Target, phage regulatory protein CII (CP76) from Betaproteobacteria: MYQDQFEAIALAIADSGKPFKLVAAHVFPDMKPASAYARLKACCSAAGDQRLSLGHLLMLMQFCERYDPLYFLCDELGLRRPRKREPDDEHEDEAVKLVEVINQAADTMNRAVRAMEQLKVRGGIRAVA

Starting antibody Fv: VH: QVQLQESGPGLVKPSETLSLTCTVSGFIMDPHWDHWVRQAPGKGLEWLGVILLNETTRYNTPFTSRLTISVDTSKNQFSLKLSSVTAADTAVYYCARMINIDRIHWGQGTLVTVSS VL: EIVLTQSPDFQSVTPKEKVTITCRASQSVNKDLHWYQQKPDQSPKLLIKHASTLMSGIPSRFSGSGSGTDFTLTINSLEAEDAATYYCQQTLQIPFTFGQGTKLEIK

Here is the predicted structure of the unmutated complex.
Amino acid sequence: MYQDQFEAIALAIADSGKPFKLVAAHVFPDMKPASAYARLKACCSAAGDQRLSLGHLLMLMQFCERYDPLYFLCDELGLRRPRKREPDDEHEDEAVKLVEVINQAADTMNRAVRAMEQLKVRGGIRAVA
Amino acid sequence: QVQLQESGPGLVKPSETLSLTCTVSGFIMDPHWDHWVRQAPGKGLEWLGVILLNETTRYNTPFTSRLTISVDTSKNQFSLKLSSVTAADTAVYYCARMINIDRIHWGQGTLVTVSS
Amino acid sequence: EIVLTQSPDFQSVTPKEKVTITCRASQSVNKDLHWYQQKPDQSPKLLIKHASTLMSGIPSRFSGSGSGTDFTLTINSLEAEDAATYYCQQTLQIPFTFGQGTKLEIK
Repeated sequence: MYQDQFEAIALAIADSGKPFKLVAAHVFPDMKPASAYARLKACCSAAGDQRLSLGHLLMLMQFCERYDPLYFLCDELGLRRPRKREPDDEHEDEAVKLVEVINQAADTMNRAVRAMEQLKVRGGIRAVA
Repeated sequence: QVQLQESGPGLVKPSETLSLTCTVSGFIMDPHWDHWVRQAPGKGLEWLGVILLNETTRYNTPFTSRLTISVDTSKNQFSLKLSSVTAADTAVYYCARMINIDRIHWGQGTLVTVSS
Repeated sequence: EIVLTQSPDFQSVTPKEKVTITCRASQSVNKDLHWYQQKPDQSPKLLIKHASTLMSGIPSRFSGSGSGTDFTLTINSLEAEDAATYYCQQTLQIPFTFGQGTKLEIK
């Protein structure tokens, strides 16, 4: 279980074995290397206000060949973590499938946040989900 | 070029607080994960916890009430405090800095004995 | 918590022979299983990352295999310098955990 999205992102990068600078250059290919590095570092911190877009998160997971951010979303939403398809399957790249799951999870998260705010306005959260 | 060294008292009395510092020589700009691992005499490795970016900490379940890991970035140090120690906390304590899985730097370890 | 159970706890082995050490996880760790070597009075040394990828500088007689819950470390032709204790470690989720260790001695 990941504590938050920042842990999941940080673990994906660290466990990939890829240099942080190289990951940043891949995620932000239109930026100068130093700017890309600074931006990715800021996106890995809860303290700042910078966040990865869904597209940049996909590029990060593709390059690192790690799916920790997706697993975080699945855990938080009560979804089963997907298994990677085998290369001999006549299926699309795992990355394309993960983008679809990520987009759907983001929509679900937005609805859940709105529902929680409605419960808070009405004076309580049920003891049973 | 990057070296880690544990330091602190080698002897701690029961019920007191075990306090260790890991000093890192060699500058690293990259984000990193700072871990503590211990090994009781004749026993296996036990992961204690980590301090991440923004000083977020995660601790192994048995230690959540007794363990504090902290960082002093100005001194390039990170520390461990384990309260209410018993003889069971006698171990060699290792610090480790993980820049990523390909670049993990371990300290040499320091023995801490908990005894009257 | 993910528990890692190694087998055997101890093995005394003739030089040049093949050695197999297993690690079983209490739940799937995918390929986030790593093998460490520790010699007396030394820090642990990472041998194999991600179940099967040999770290730089590690002799090719070491190999790893497995995914999910069952993993194997193999030393194809044991050298005297391989006498050590070997640990598996999972990093799929925090808390990270180690197996209990397997001590190899040379006959």

Numbering is sequential along each chain. Antibody residues are marked heavy or light, and unmarked residues belong to the target. All structures and binding effects are computed predictions, not measurements.

The site centres on a target helix bearing Glu7, Ala10, Leu11, Ala14 and Asp15. Heavy Trp33 and light Phe96 cover its nonpolar middle, heavy Arg58 pairs with Glu7, and CDR-H3 meets its end near Gly17. On the flanks, CDR-H1 reaches Phe20, Tyr37 and Lys41, and CDR-L1 reaches Arg66. Each round is compared with the reference, the best design so far, initially the starting Fv.

## Round 1

Heavy R58Y, heavy D102S and light Q93M are combined. Heavy Arg58 rests against Gln3 and forms a salt bridge with Glu7, heavy Asp102 grazes Gly17, and light Gln93 hydrogen-bonds to the Met1 backbone. Predicted affinity is far lower, and no reliable pose emerges. Losing the salt bridge is a plausible cause, though no change is isolated.

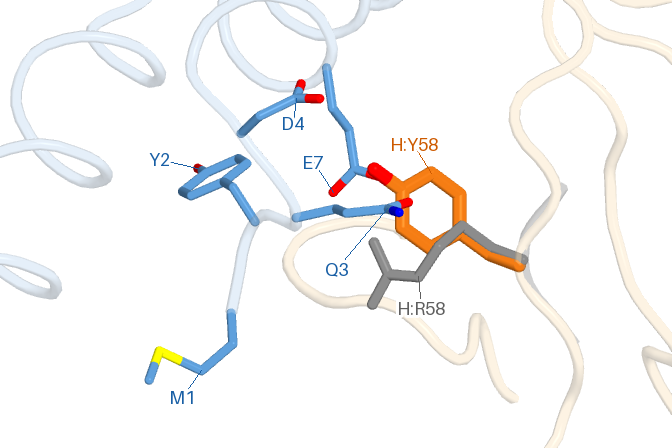
Heavy R58Y overlaid on the reference pose, with the old side chain gray, the new one orange and target residues, including Gln3 and Glu7, blue. In every panel, a dashed line is a polar contact in that particular model; the text follows the consensus of the predictions, so the two can differ.

## Round 2

Heavy M98W replaces a CDR-H3 methionine in marginal contact with Ala14 and Asp15. The variant is much less likely to bind, by the model, and its placement is uncertain. A rigid indole may not fit where flexible methionine does.

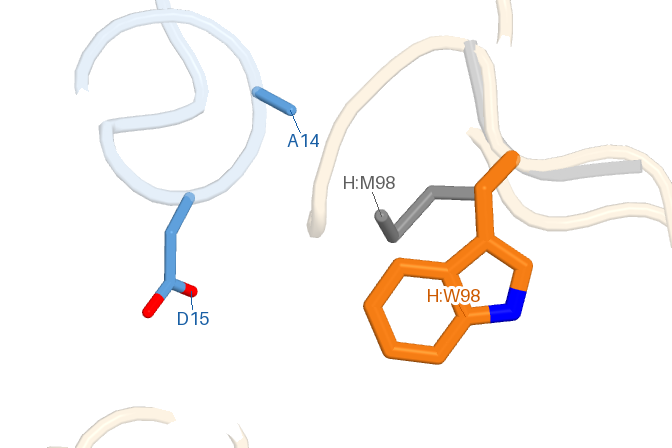
Heavy M98W beside target Ala14 and Asp15.

## Round 3

Heavy I101H accompanies light Q93F. Heavy Ile101 lies against Asp15 and shares a main-chain hydrogen bond with Ala14, while light Gln93 bonds to the Met1 backbone. The pair is expected to reduce affinity sharply, with no dependable pose. Histidine might disturb the CDR-H3 backbone, and phenylalanine lacks glutamine's hydrogen-bonding amide; either could matter.

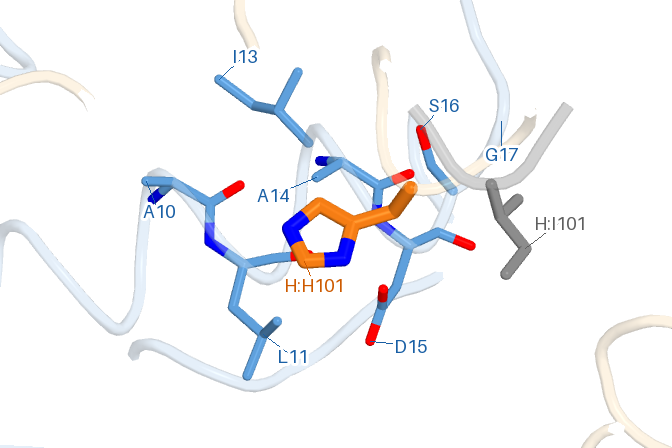
Heavy I101H on the reference pose, with target Ala14 and Asp15.

## Round 4

Heavy R58G removes the side chain contacting Gln3 and Glu7, and heavy N100D alters one lying against Ala14 and Gly17. Predicted affinity is much lower, and the new contacts are unresolved. Both changes make the antibody more negative, which probably suits this acidic helix poorly.

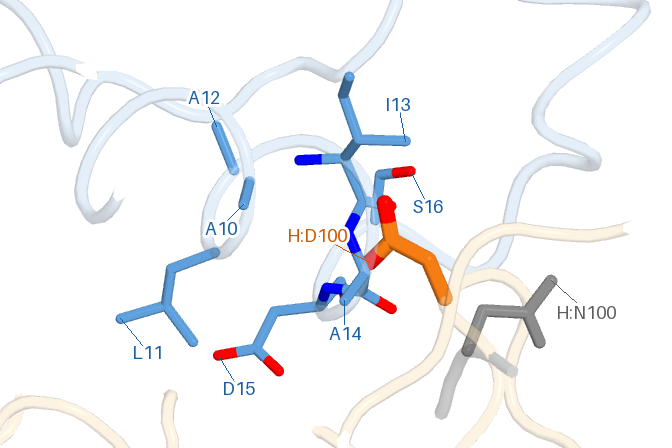
Heavy N100D on the reference pose, with target Ala14 and Asp15.

## Round 5

Heavy L53D, heavy N54D and light D32Y are made together. Heavy Leu53 brushes Cys44, and heavy Asn54 skims Cys44, Ser45 and Ala46. Light Asp32 forms a salt bridge with Arg66 but lies near the like-charged Asp15. By the model, this variant is far less likely to bind. Without a credible pose, the contacts cannot show which change is responsible.

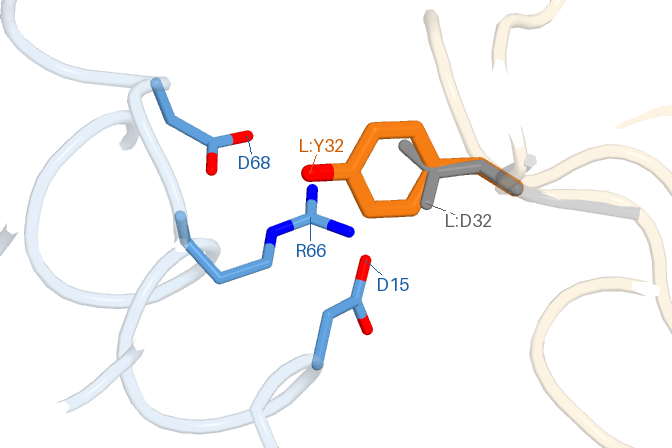
Light D32Y on the reference pose, with target Asp15, Arg66 and Asp68.

## Round 6

Heavy D30F replaces a CDR-H1 aspartate at the fringe of Phe20 and Tyr37. A large reduction in affinity is expected, and the complex is poorly defined. Despite the aromatic neighbours, the loop may need a small polar residue here.

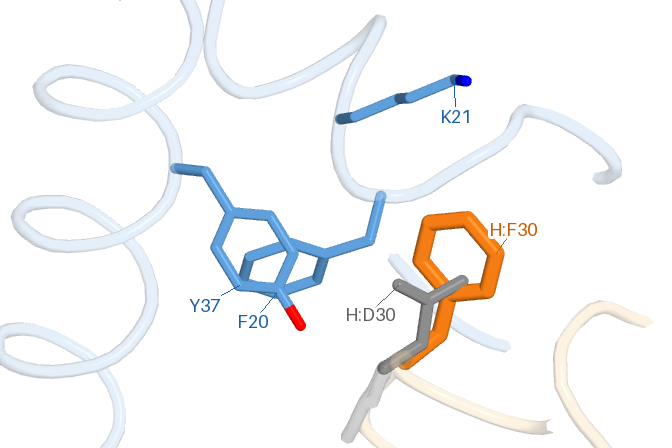
Heavy D30F near target Phe20, Lys21 and Tyr37.

## Round 7

Heavy W33P is paired with light H50R. Heavy Trp33 covers Ala10, Leu11 and Ala14, and light His50 hydrogen-bonds to the Asp15 backbone. Predicted affinity is far lower, with no settled binding mode. Proline probably cannot replace the indole's broad nonpolar surface, although the arginine may also contribute.

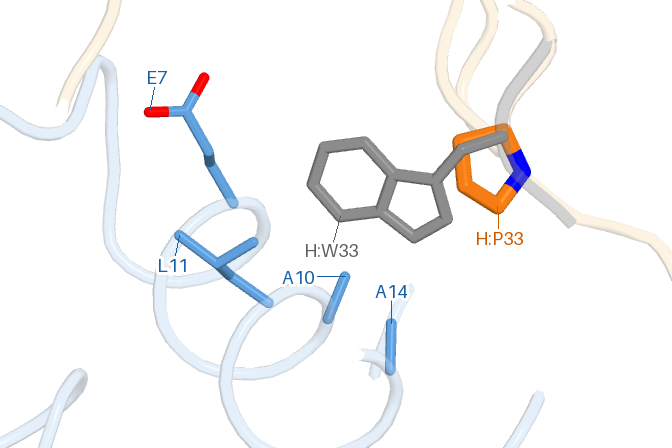
Heavy W33P on the reference pose, with target Ala10, Leu11 and Ala14.

## Round 8

Heavy L52R puts a positive charge where a CDR-H2 leucine leans on Glu7. The model finds binding much less likely and gives no trustworthy pose. Although its charge complements Glu7, arginine may be too long here or be repelled by heavy Arg58.

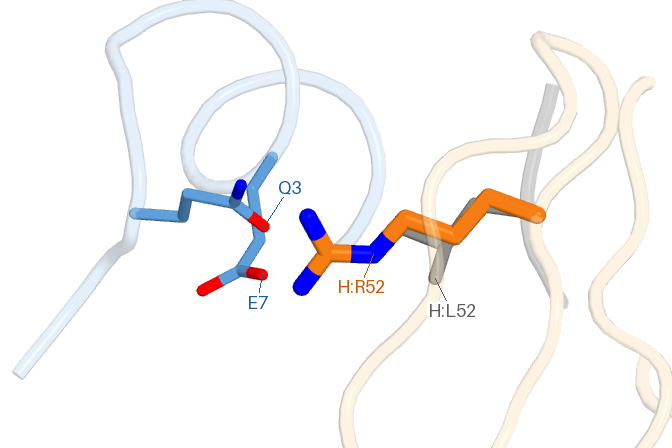
Heavy L52R on the reference pose, with target Gln3 and Glu7.

## Round 9

Heavy N54H alters the asparagine bordering Cys44 to Ala46, and heavy R58L replaces the partner of Gln3 and Glu7. Together they are expected to reduce affinity greatly, leaving the geometry uncertain. Every variant so far lacking heavy Arg58 fares badly, suggesting that its salt bridge matters, though each carries other changes.

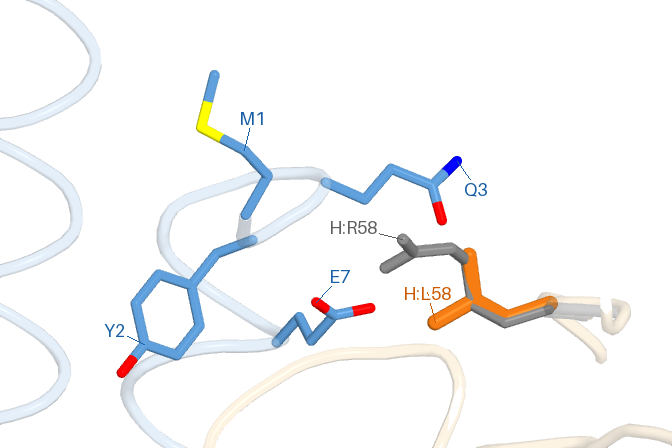
Heavy R58L on the reference pose, with target Gln3 and Glu7.

## Round 10

Heavy L53V shortens the leucine that brushes Cys44. Predicted affinity is about the same, and the starting Fv remains the reference. Valine makes no persistent target contact, while light Gln93 trades its hydrogen bond to Met1 for packing. The leucine apparently contributes little.

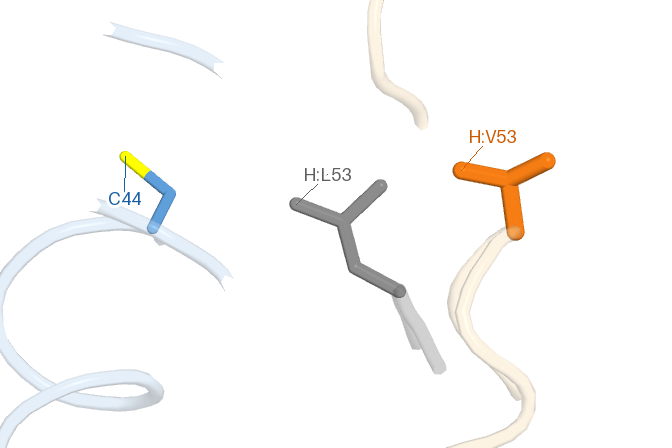
Heavy L53V near target Cys44.

## Round 11

Heavy M98I and heavy N100T introduce β-branched residues into CDR-H3. The methionine just reaches Ala14 and Asp15, and the asparagine sits against Ala14 and Gly17. The variant is less likely to bind, by the model, and its contacts cannot be assigned. Branching close to the backbone may distort the loop at either position.

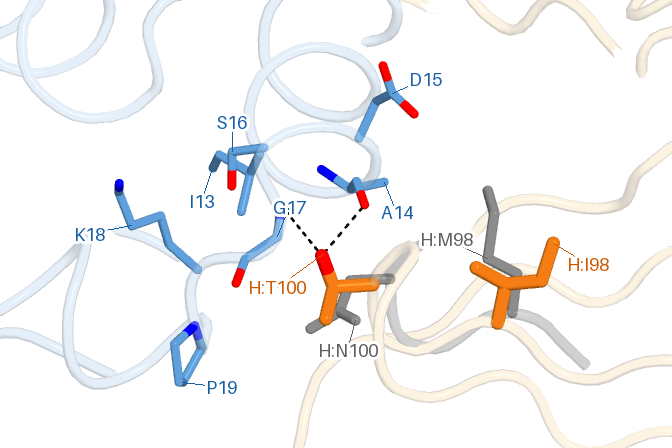
Heavy N100T and M98I with target Ala14, Asp15 and Gly17.

## Round 12

Heavy L52I and light I94L each exchange a side chain for its isomer. Heavy Leu52 leans on Glu7, whereas light Ile94 only grazes Met1 and Glu7. Predicted affinity is higher, and this variant becomes the reference.

Light Leu94 now packs against Glu7, heavy Ile52 lightly contacts Ala10, and heavy Glu55 gains a hydrogen bond to Ser45. With size and charge preserved, better shape complementarity is the likely reason, but neither change can be credited alone.

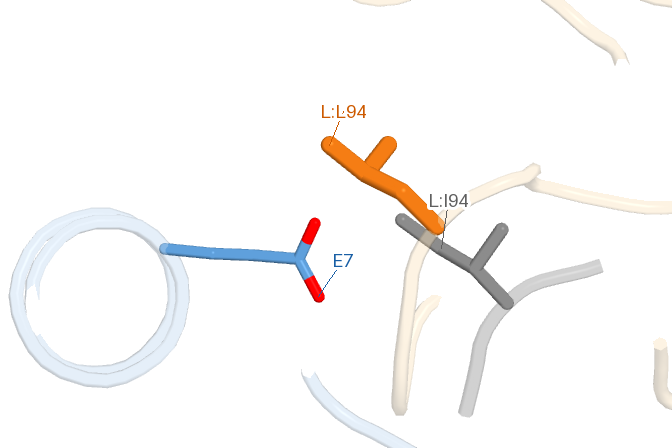
Light I94L beside target Glu7.

## Round 13

Heavy M29D replaces a CDR-H1 methionine that, in the current reference, makes only a glancing contact with Lys21. The change is expected to enhance affinity and is carried forward.

The heavy Asp29 backbone hydrogen-bonds to Tyr37, as this position does in the starting Fv. Aspartate may steady the loop and suit the nearby positive charge of Lys21, although no salt bridge is seen.

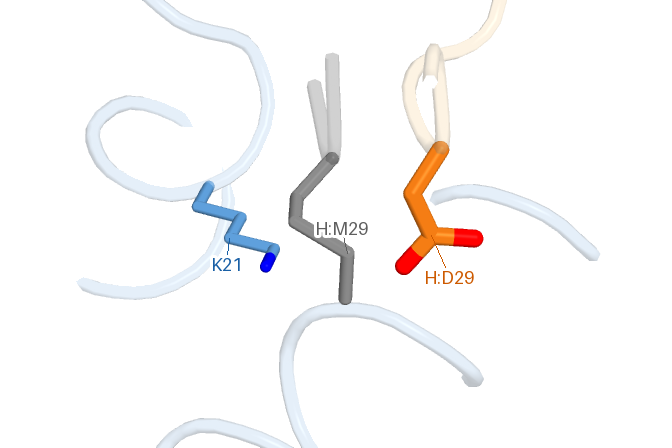
Heavy M29D near target Lys21.

## Round 14

Heavy L53D, heavy D102N and light D32Y are combined. Heavy Leu53 skims Ala10 and Cys44, heavy Asp102 grazes Gly17, and light Asp32 pairs with Arg66 while lying close to Asp15. By the model, the variant is more likely to bind, and all three changes enter the reference.

Light Tyr32 lies against Arg66 and hydrogen-bonds to the Glu65 backbone. Heavy Asn102 packs against Gly17 and bonds to its backbone, while heavy Asp53 scarcely reaches Ala10. Elsewhere, light Lys31 gains a salt bridge with Glu65, and hydrogen bonds link light His34 to Asp15 and heavy Asp30 to Tyr37. Heavy Pro31 loses its packing with Tyr37.

Relieving repulsion near Asp15 plausibly outweighs the lost Arg66 salt bridge, and asparagine can donate a hydrogen bond where aspartate cannot. Round 5 shares two of these changes, which casts suspicion on its heavy N54D, although the backgrounds also differ.

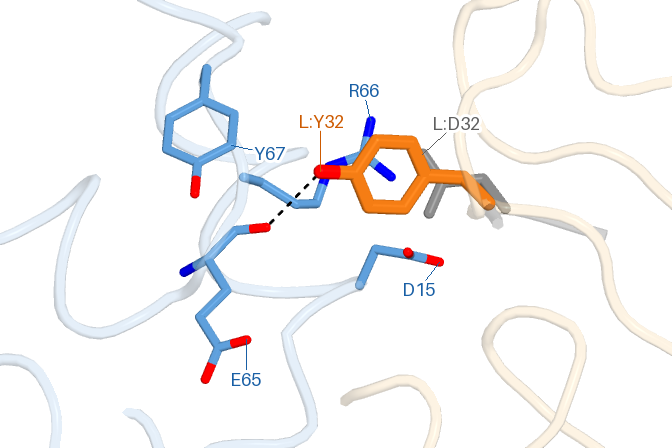
Light D32Y with target Asp15, Glu65 and Arg66.

## Round 15

Light L92E alters a CDR-L3 leucine whose backbone hydrogen-bonds to Arg66. Predicted affinity is essentially unchanged, so the reference stands. Glutamate keeps that bond and adds a salt bridge with Arg81, and light His50 gains packing against Asp15. The new ion pair may only repay the cost of shedding water.

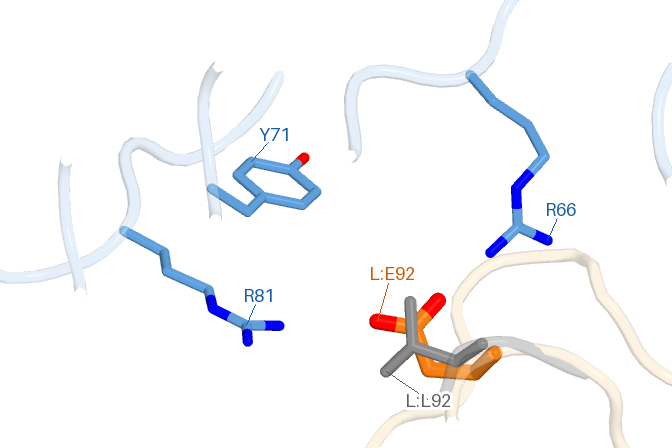
Light L92E with target Arg66, Tyr71 and Arg81.

## Round 16

Heavy N100W enlarges the residue against Ala14 and Gly17, and light L92H replaces the leucine whose backbone meets Arg66. The model makes binding far less likely and yields no convincing complex. Tryptophan probably crowds the end of the helix, though an effect of histidine is not excluded.

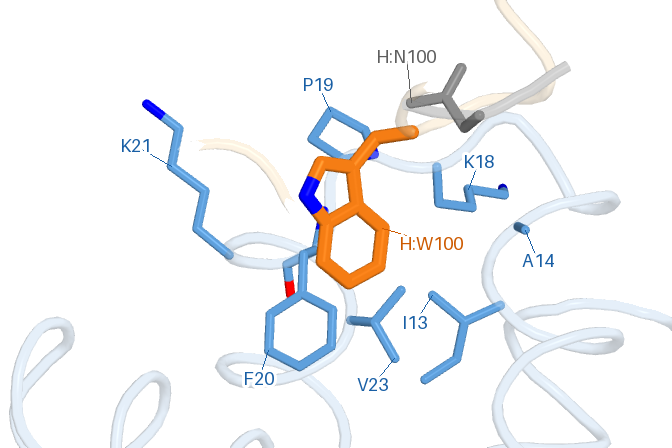
Heavy N100W on the reference pose, with target Ala14, Lys18 and Phe20.

## Round 17

Heavy E55R reverses the charge of a residue hydrogen-bonded to Ser45, and light L92Q alters the position whose backbone bonds to Arg66. Affinity is expected to stay about level, and neither change is kept. Both bonds persist, while Asp15 gains packing from light His50 and loses its hydrogen bond with light His34. The Ser45 contact seems indifferent to the sign of the charge, and the main-chain bond appears to tolerate different side chains.

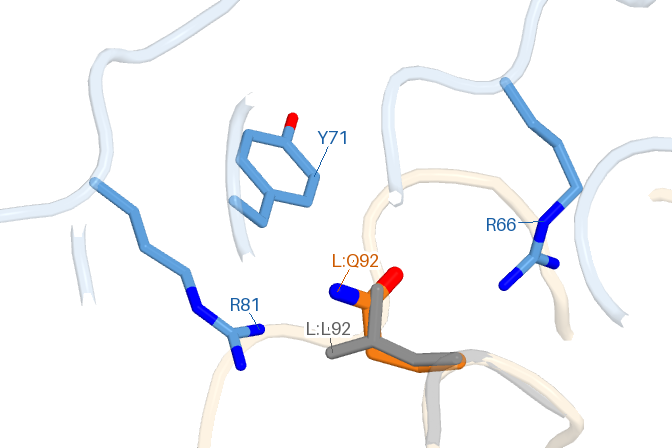
Light L92Q with target Arg66, Tyr71 and Arg81.

## Final design and target preferences

The best design is that of round 14, carrying heavy M29D, L52I, L53D and D102N with light D32Y and I94L. Its predicted affinity is far higher than that of the starting Fv, and its interface is modelled with confidence.

Final sequence: VH: QVQLQESGPGLVKPSETLSLTCTVSGFIDDPHWDHWVRQAPGKGLEWLGVIIDNETTRYNTPFTSRLTISVDTSKNQFSLKLSSVTAADTAVYYCARMININRIHWGQGTLVTVSS VL: EIVLTQSPDFQSVTPKEKVTITCRASQSVNKYLHWYQQKPDQSPKLLIKHASTLMSGIPSRFSGSGSGTDFTLTINSLEAEDAATYYCQQTLQLPFTFGQGTKLEIK

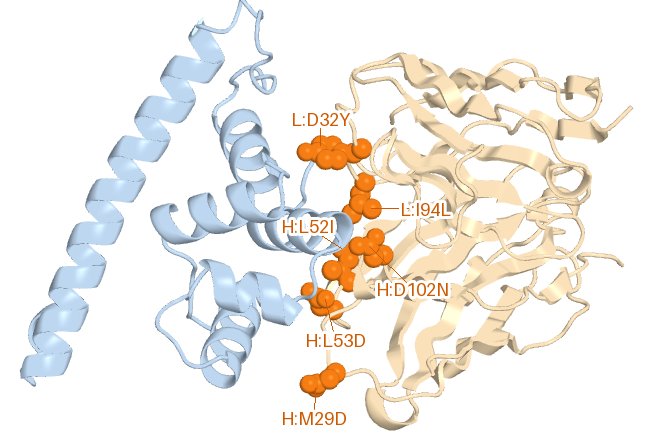
The final complex, with the target pale blue, the antibody pale orange and side chains that differ from the start as orange spheres.

The predictions favor nonpolar cover for the central helix: aromatic heavy Trp33 over Ala10, Leu11 and Ala14, and light Phe96 on Leu11. Glu7 takes a positive partner, heavy Arg58, alongside aliphatic light Leu94. At the helix end, compact neutral amides at heavy 100 and 102 fit around Gly17, while heavy Ile101 holds the Ala14 backbone.

Asp15 appears to prefer hydrogen-bonding partners, here light His34, light His50 and light Thr91, to a neighbouring carboxylate. On the flanks, the favored design meets Glu65 and Arg66 with light Lys31 and light Tyr32, and Tyr37 with aspartates at heavy 29 and 30. Heavy 53, heavy 55 and light 92 allow some variation.

The predictions argue against bulky aromatics at heavy 30 and 98 and arginine at heavy 52. More tentatively, because the evidence comes from combined changes, they favor leaving heavy Trp33, Asn54, Arg58, Asn100 and Ile101 in place.